Nanobody variants against a Burkholderiaceae dihydrofolate reductase

The starting design is a nanobody that sits on a patch made mostly of loops on its target, dihydrofolate reductase from Burkholderiaceae. Every structure described here, and every gain, loss or lack of change, is estimated by computation rather than measured.

Target sequence: MLAGKQIVMVAAMAANRVIGFGKDIPWTIPGEQKRFRELTMGQLLVMGRLTFESIGRPLPGRDVVVLSSRDEALAGARRAACFEALVDIIRDDPRERVLIGGGQQIYERFLPFADVVHLTEIDLQVPGDTFFPTLPARFTAVDRVEIDGAVAHAFVTYASASPGENLR

Starting nanobody sequence: EVQLLESGGGLVQPGGSLRLSCAASGFTFSSNIMSWVRQAPGKGPEWVSAISSDGDRTDYADSVKGRFTISRDNSKNTLYLQMNSLRAEDTAVYYCAKFNGKTGNLYDYRGQGTLVTVSS

Backbone model:
């Protein structure tokens, strides 16, 4: 929970926990963009600048906020200059939840408050320089859907069995 | 068709240096993660290093970290590996590889290799 909102993390990671390599995504999963859209549609979606740049396209139907200290215009998104400004945006939003779209520093910053994690676990060992954090012990897998194909993966939902941290 | 041509291998003494090059064609080089992979005689393939599409980020196997430097020149469609402080265990055929994000296979798109021999 953060500012009275449910915090929902959405991520995909390789078997070695890699989520990215600079601006590159070091894997391709059919249907991953559709799944991301379905999970985030109609929601407030928070991400870092590098993740926003690596997407490289508008995200219609999502209300995107980018946490970035760089004073630079962002087409199709609002900018929060710091975490405190981001918390104010979250608090003032009328929705019940916030979706966290990455990258590593953003996942790490929100993980103490996280209630749910939607994690695509990809059966690949890949090069990378950014990683998904190890989930705290309060998280338990509550759903798992195995997907076969050229790249084996699973859609896993983790839910917190106990309250995380809460800020206001 | 993806084509990768490695060069710069040879015989070198322990502690020596070599610079490998890889000429790439048949794909948009500047949009792809590139890597070096090696295979020692009688051994399985070993990932050595990778570099992001824009060259801004690099990654190394622990066995070569601090000794090898991967780089790329996107204007020349060329990948490089600077190998310093070479050891006998670095003896292998070195392959330039285009990372296949659909399979995760480091060998789907590789060249013929260049032999590096480290021996006194």
């Amino acid at each position: 929970m953060l500012a009275g909102k449910q915090i929902v993390m959405v991520a995909a990671m390789a078997a070695n926990r890699v989520i990215g390599f600079g601006k590159d995504i070091p894997w391709t999963i059919p249907g991953e963009q559709k799944r991301f859209r379905e999970l985030t549609m109609g929601q407030l979606l928070v991400m870092g600048r590098l993740t926003f740049e690596s997407i490289g396209r508008p995200l219609p139907g999502r209300d995107v906020v980018v946490l970035s200290s760089r004073d630079e215009a962002l087409a199709g998104a609002r900018r929060a200059a710091c975490f405190e400004a981001l918390v104010d945006i979250i608090r003032d939003d009328p929705r019940e939840r916030v979706l966290i779209g990455g990258g590593q520093q953003i996942y790490e910053r929100f993980l103490p408050f996280a209630d749910v994690v939607h994690l695509t676990e990809i059966d690949l060992q890949v090069p990378g320089d950014t990683f998904f954090p190890t989930l705290p012990a309060r998280f338990t897998a509550v759903d798992r859907v195995e997907i076969d194909g050229a790249v084996a993966h699973a859609f896993v939902t983790y839910a917190s069995a106990s309250p995380g941290e809460n800020l206001r | 068709e993806v084509q990768l041509l490695e060069s710069g291998g040879g015989l070198v003494q322990p502690g020596g240096s070599l610079r490998l090059s890889c000429a790439a064609s048949g794909f948009t080089f500047s949009s792809n993660i590139m890597s070096w992979v090696r295979q020692a005689p009688g051994k399985g393939p070993e990932w050595v290093s990778a570099i992001s599409s824009d060259g801004d980020r690099t990654d190394y196997a622990d066995s070569v970290k601090g000794r090898f430097t991967i780089s790329r020149d996107n204007s020349k469609n060329t990948l490089y590996l600077q190998m310093n402080s070479l050891r006998a265990e670095d003896t292998a055929v070195y392959y330039c590889a285009k990372f296949n994000g659909k399979t995760g296979n480091l060998y789907d798109y590789r060249g013929q290799g260049t032999l590096v021999t480290v021996s006194s």

Residues are numbered sequentially along each chain, not by an antibody scheme. The binder's CDR2 surrounds target Phe21 with Ala50, Ser52, Arg57 and Asp59, joined by Ile33 from CDR1. Binder Ser53 hydrogen-bonds to target Asp24, and Arg57 forms a salt bridge with target Asp129. In CDR3, Phe99 lies against target Pro26, Val126 and Pro127, while Gly101 and Lys102 meet target Thr28. Each variant is made from, and compared with, the best design so far, called the incumbent.

What happens when binder Arg57 goes to Glu, Phe99 to Asp and Lys102 to Trp? Predicted binding is weaker. No reliable pose emerges, so any explanation rests on the old contacts. Glu57 would face target Asp129 with a like charge, and Asp99 would put a charge on a nonpolar patch, but neither effect is isolated.

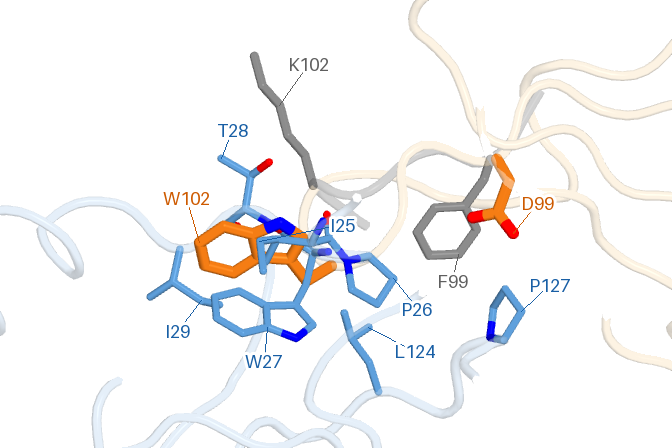
Lys102 to Trp and Phe99 to Asp are overlaid on the incumbent's pose, with old side chains gray, new ones orange and target residues, including Pro26, Thr28 and Pro127, blue. Here and below, any dashes link polar atoms that lie close in one sampled model; the text follows the consensus of the predictions, so the two can differ.

How does the binder fare with Ala50 to Glu and Lys102 to Gln? The pair is expected to hurt badly, and the nanobody cannot be placed with confidence. Ala50 normally nestles against target Phe21 and Pro127, where a longer, charged side chain probably fits poorly. Changing the residue against target Thr28 may also contribute.

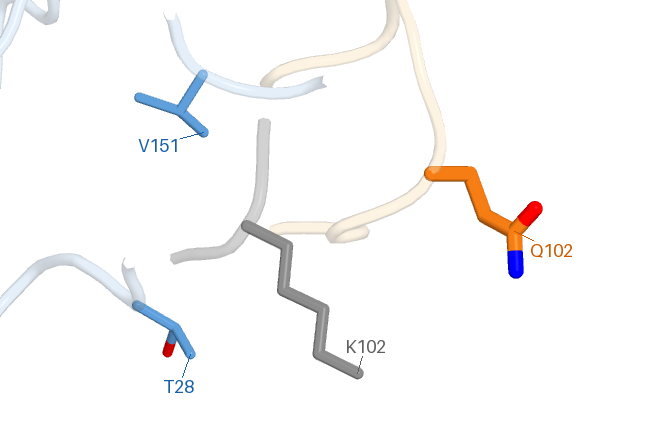
Lys102 to Gln is laid onto the incumbent's pose, with target Thr28 and Val151.

What about Ser53 to Asn, Asp59 to Phe and Phe99 to Trp together? Predicted binding is far weaker, and the pose is uncertain. The mutations put at risk the hydrogen bonds from Ser53 to target Asp24 and from Asp59 to the backbone of target Gly128, while enlarging the ring beside target Pro26.

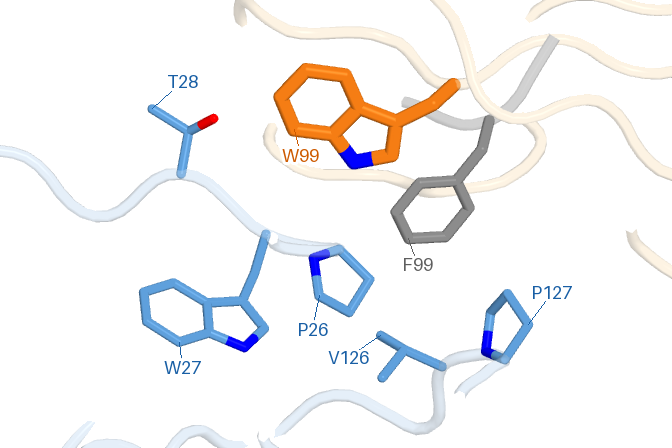
Phe99 to Trp is superimposed on the incumbent's pose near target Pro26, Val126 and Pro127.

What follows from Ser52 to Lys with Asp54 to Phe, both in CDR2? This variant is predicted to be very harmful and has no dependable pose. Ser52 rests on target Phe21, whereas Asp54 only grazes target Lys23. Crowding by the long lysine is plausible, though the phenylalanine may share the blame.

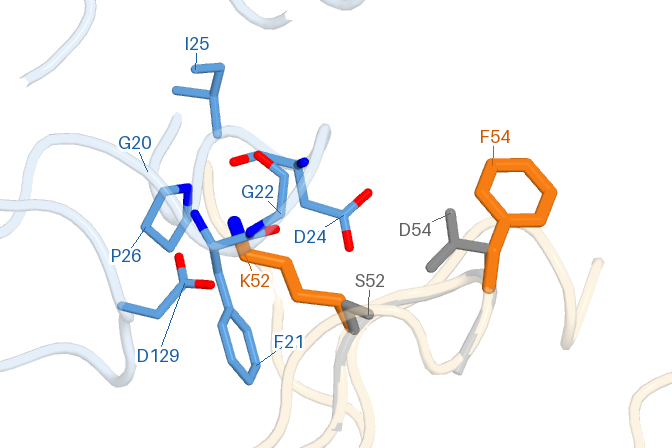
Ser52 to Lys and Asp54 to Phe appear on the incumbent's pose, with target Phe21, Gly22 and Asp24.

What does Arg57 to Ser do on its own? Predicted binding is stronger, and this variant becomes the incumbent. The salt bridge goes, but serine keeps contact with target Phe21 and hydrogen-bonds to target Asp129 and the backbone of Gly22. A short polar group may suit this spot better than a long, flexible one that is costly to hold still.

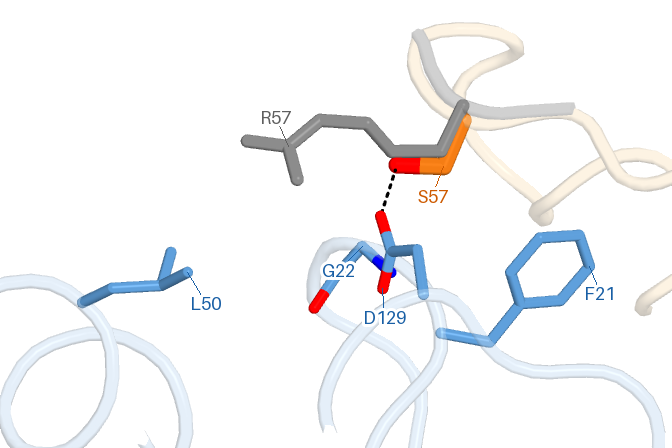
Arg57 to Ser is shown with target Phe21, Gly22 and Asp129.

How does Ser57 to Trp compare? It is expected to hurt greatly, leaving no trustworthy pose. Tryptophan lacks the hydroxyl that serine offers to target Gly22 and Asp129, and its rigid rings are probably harder to accommodate than even the flexible arginine.

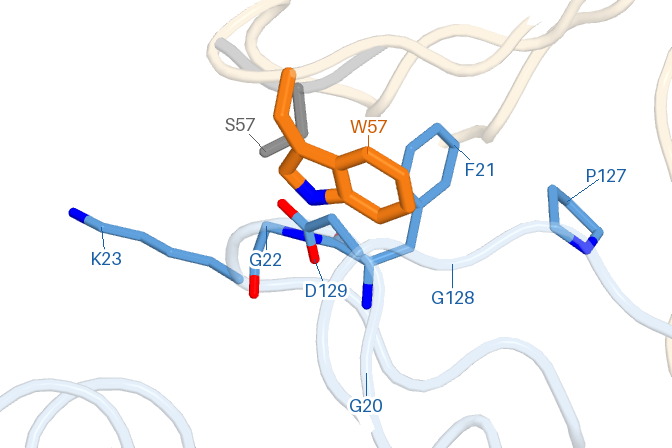
Ser57 to Trp is overlaid on the incumbent's pose among target Phe21, Gly22 and Asp129.

What comes of Ser52 to Asn in CDR2 with Gly101 to Ala in CDR3? The pair is predicted to be helpful, and both mutations are carried forward. Asn52 stays against target Phe21 and adds a hydrogen bond to its backbone. Ala101 keeps the backbone hydrogen bond with target Thr28 and now touches target Trp27. Either addition could account for the gain.

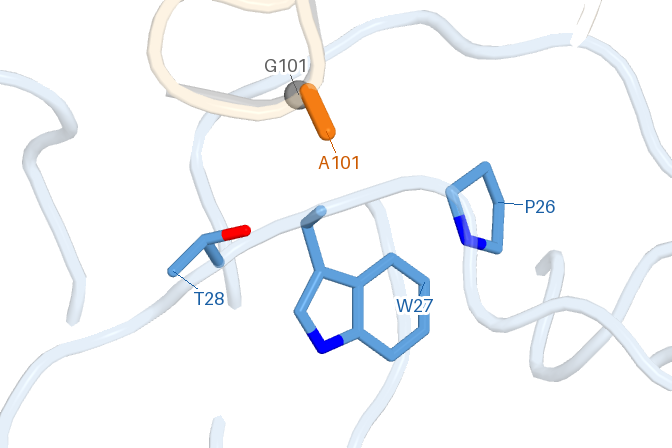
Gly101 to Ala is shown beside target Pro26, Trp27 and Thr28.

What is the effect of Thr58 to Ala with Ala101 to Val? Predicted binding is about the same, so the incumbent stays. Binder position 58 only brushes target Phe21 with either side chain. Val101 adds contact with target Pro26, but Ser57 loses its hydrogen bond to target Gly22, and the two changes may offset each other.

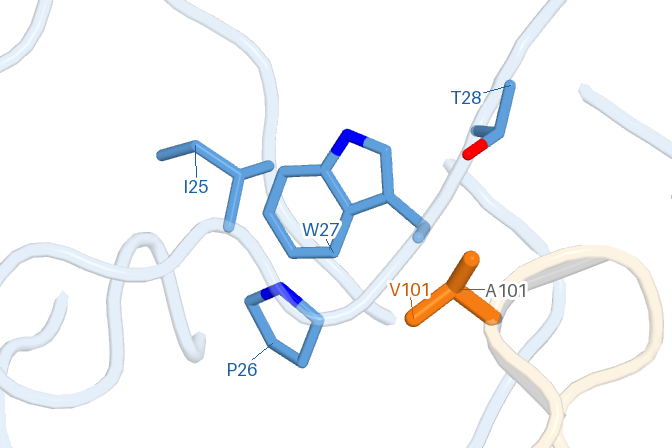
Ala101 to Val appears with target Pro26, Trp27 and Thr28.

How do Asp54 to Gln, Ser57 to Glu and Phe99 to Tyr fare together? Predicted binding is much weaker, with no settled pose. Glu57 would replace a hydrogen-bond partner of target Asp129 with a repelling charge. Altered packing of position 54 against target Lys23, or a new hydroxyl at the nonpolar site of position 99, could matter too.

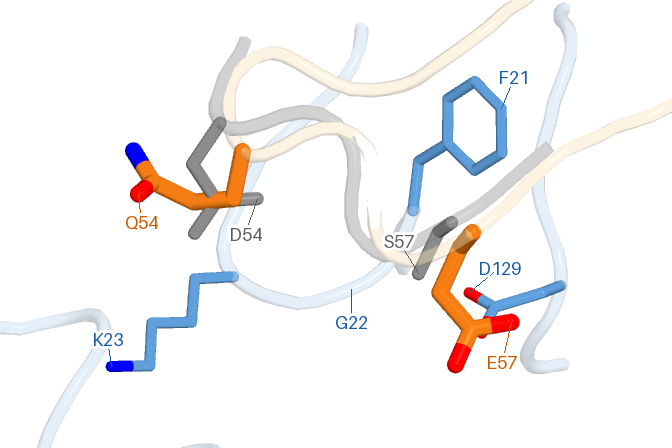
Ser57 to Glu and Asp54 to Gln are drawn with target Phe21, Lys23 and Asp129.

What if binder Asn52 goes to Phe and Asp54 to Trp? The combination is predicted to be very harmful, and its placement is unreliable. Phenylalanine has no side-chain group to hydrogen-bond with the backbone of target Phe21, and two large aromatics probably crowd the loop that carries target Lys23.

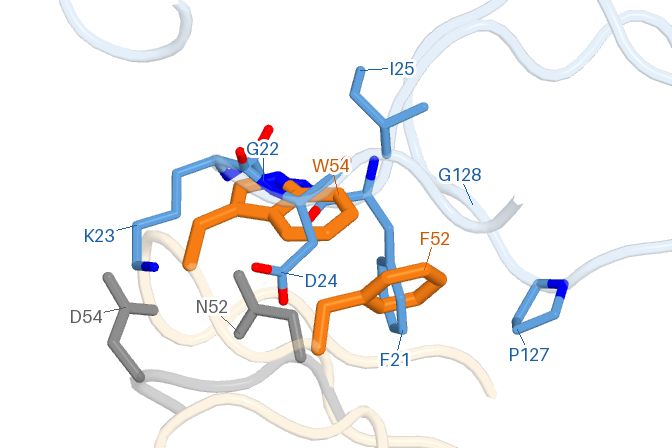
Asn52 to Phe and Asp54 to Trp are laid onto the incumbent's pose near target Phe21 and Lys23.

What do Asn100 to Ala, Thr103 to Ser and Leu106 to Glu do in CDR3? They are expected to help, and all three enter the incumbent. None has more than a glancing contact with the target, before or after, but their neighbours change partners. Binder Lys102 gains packing and a backbone-to-backbone hydrogen bond with target Gln125, and Asp59 reaches target Pro127, while Ala101 lets go of target Trp27 and Thr28. The benefit therefore seems indirect, arising from how CDR3 lies.

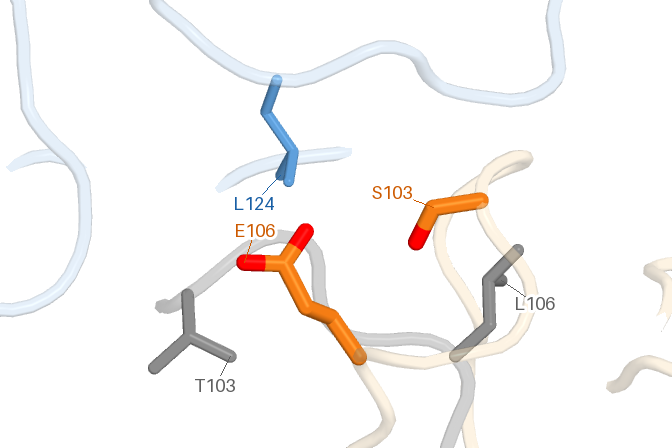
Thr103 to Ser and Leu106 to Glu are shown with target Leu124, the old binder laid onto the new pose.

What happens with Glu106 to Leu alone, which restores the starting residue? Predicted binding is far weaker, so Glu106 stays. Leucine packs against target Leu124, which glutamate hardly reaches, yet binder Lys102 loses its hydrogen bond to target Gln125 and its packing with Gln125 and Val126. Glutamate may favor the loop arrangement that supports those contacts. An added hydrophobic contact can evidently come with larger losses elsewhere.

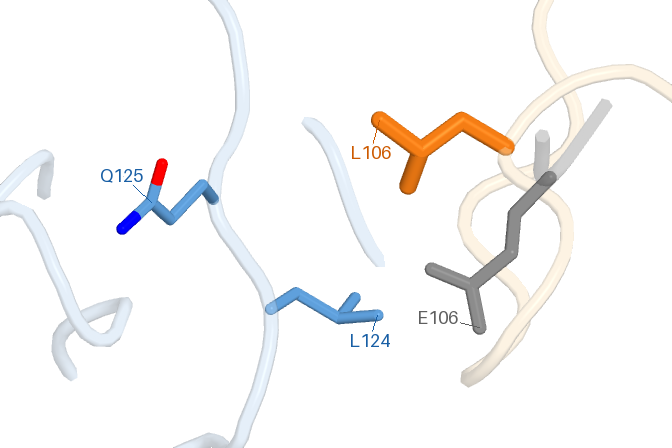
Glu106 to Leu is shown with target Leu124 and Gln125.

How does Phe99 to Trp fare by itself? It is predicted to be harmful. In this incumbent, Phe99 lies against target Leu124 and Val126. Tryptophan contacts target Val126 and Pro127 and hydrogen-bonds to the backbone of Pro26, and binder Ala101 regains target Trp27. However, Lys102 again loses its hold on target Gln125 and Val126, which appears to outweigh those gains.

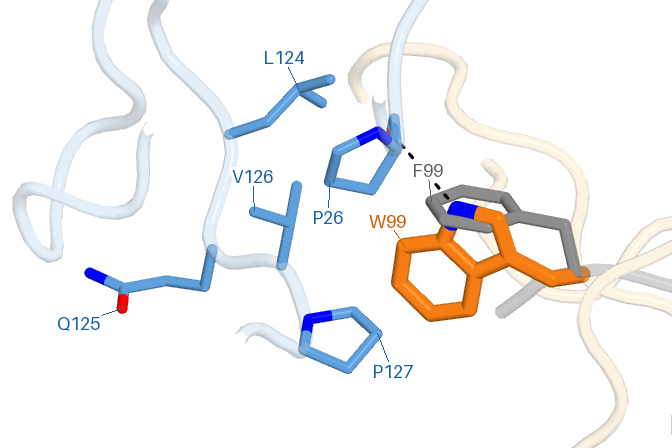
Phe99 to Trp appears among target Pro26, Leu124, Val126 and Pro127.

What results from Ser53 to Phe with Ser57 to Lys? These mutations are expected to hurt severely, and no convincing pose is found. Both serines make hydrogen bonds, Ser53 to target Asp24 and Ser57 to target Gly22 and Asp129. Larger replacements probably disrupt them, even though lysine complements the charge of Asp129.

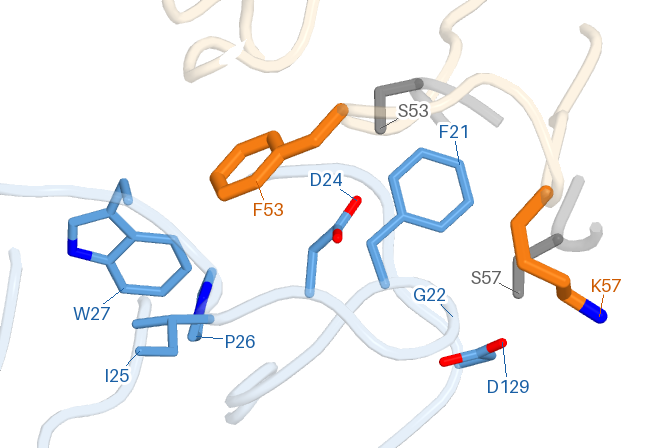
Ser57 to Lys and Ser53 to Phe are drawn with target Phe21, Asp24 and Asp129.

And what of Asn52 to His with Asp54 to Ser? Predicted binding is much weaker, with the pose in doubt. Histidine may not reproduce the hydrogen bond from Asn52 to the backbone of target Phe21, and serine may lose the contact with target Lys23. The old contacts cannot say which matters more.

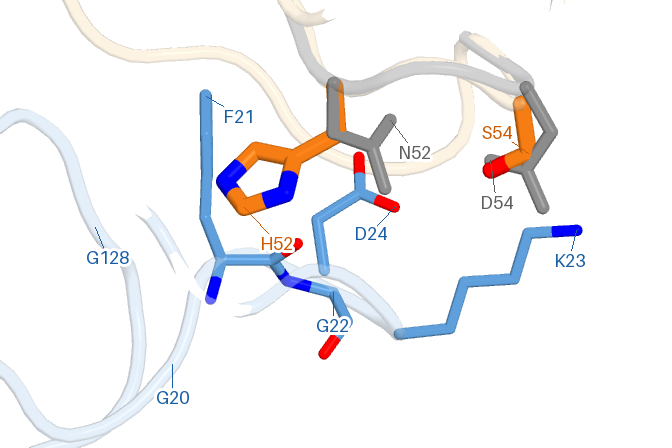
Asn52 to His and Asp54 to Ser are overlaid on the incumbent's pose near target Phe21, Lys23 and Asp24.

The best design overall carries Ser52 to Asn, Arg57 to Ser, Asn100 to Ala, Gly101 to Ala, Thr103 to Ser and Leu106 to Glu. Its predicted binding is far stronger than that of the starting design, and its interface is modelled with confidence.

Final nanobody sequence: EVQLLESGGGLVQPGGSLRLSCAASGFTFSSNIMSWVRQAPGKGPEWVSAINSDGDSTDYADSVKGRFTISRDNSKNTLYLQMNSLRAEDTAVYYCAKFAAKSGNEYDYRGQGTLVTVSS

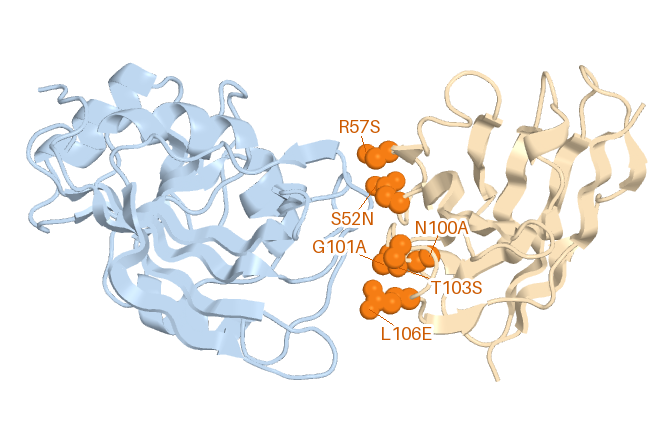
The whole final complex shows the target in pale blue and the binder in pale orange, with side chains that differ from the start as orange spheres.

Against this target, the predictions favor a binder that surrounds target Phe21 with compact side chains. Binder Ile33 and Ala50 supply nonpolar packing, while Asn52, Ser53, Ser57 and Asp59 hydrogen-bond to the target's loop backbone and to its Asp24 and Asp129. Binder Asp54 rests against target Lys23. The evidence is most direct at position 57, where serine outranks both arginine and tryptophan. Bulky or long charged replacements at these CDR2 contacts are disfavored, though most appear only in combinations.

In CDR3, the predictions favor Phe over Trp at position 99, against target Leu124 and Val126, and Glu over Leu at 106, with the backbone of Lys102 paired to target Gln125. Ala101 adds a small nonpolar contact with target Leu124. They argue against mutations that gain local packing at the expense of that backbone pairing, so each mutation is best judged by its effect on the whole interface.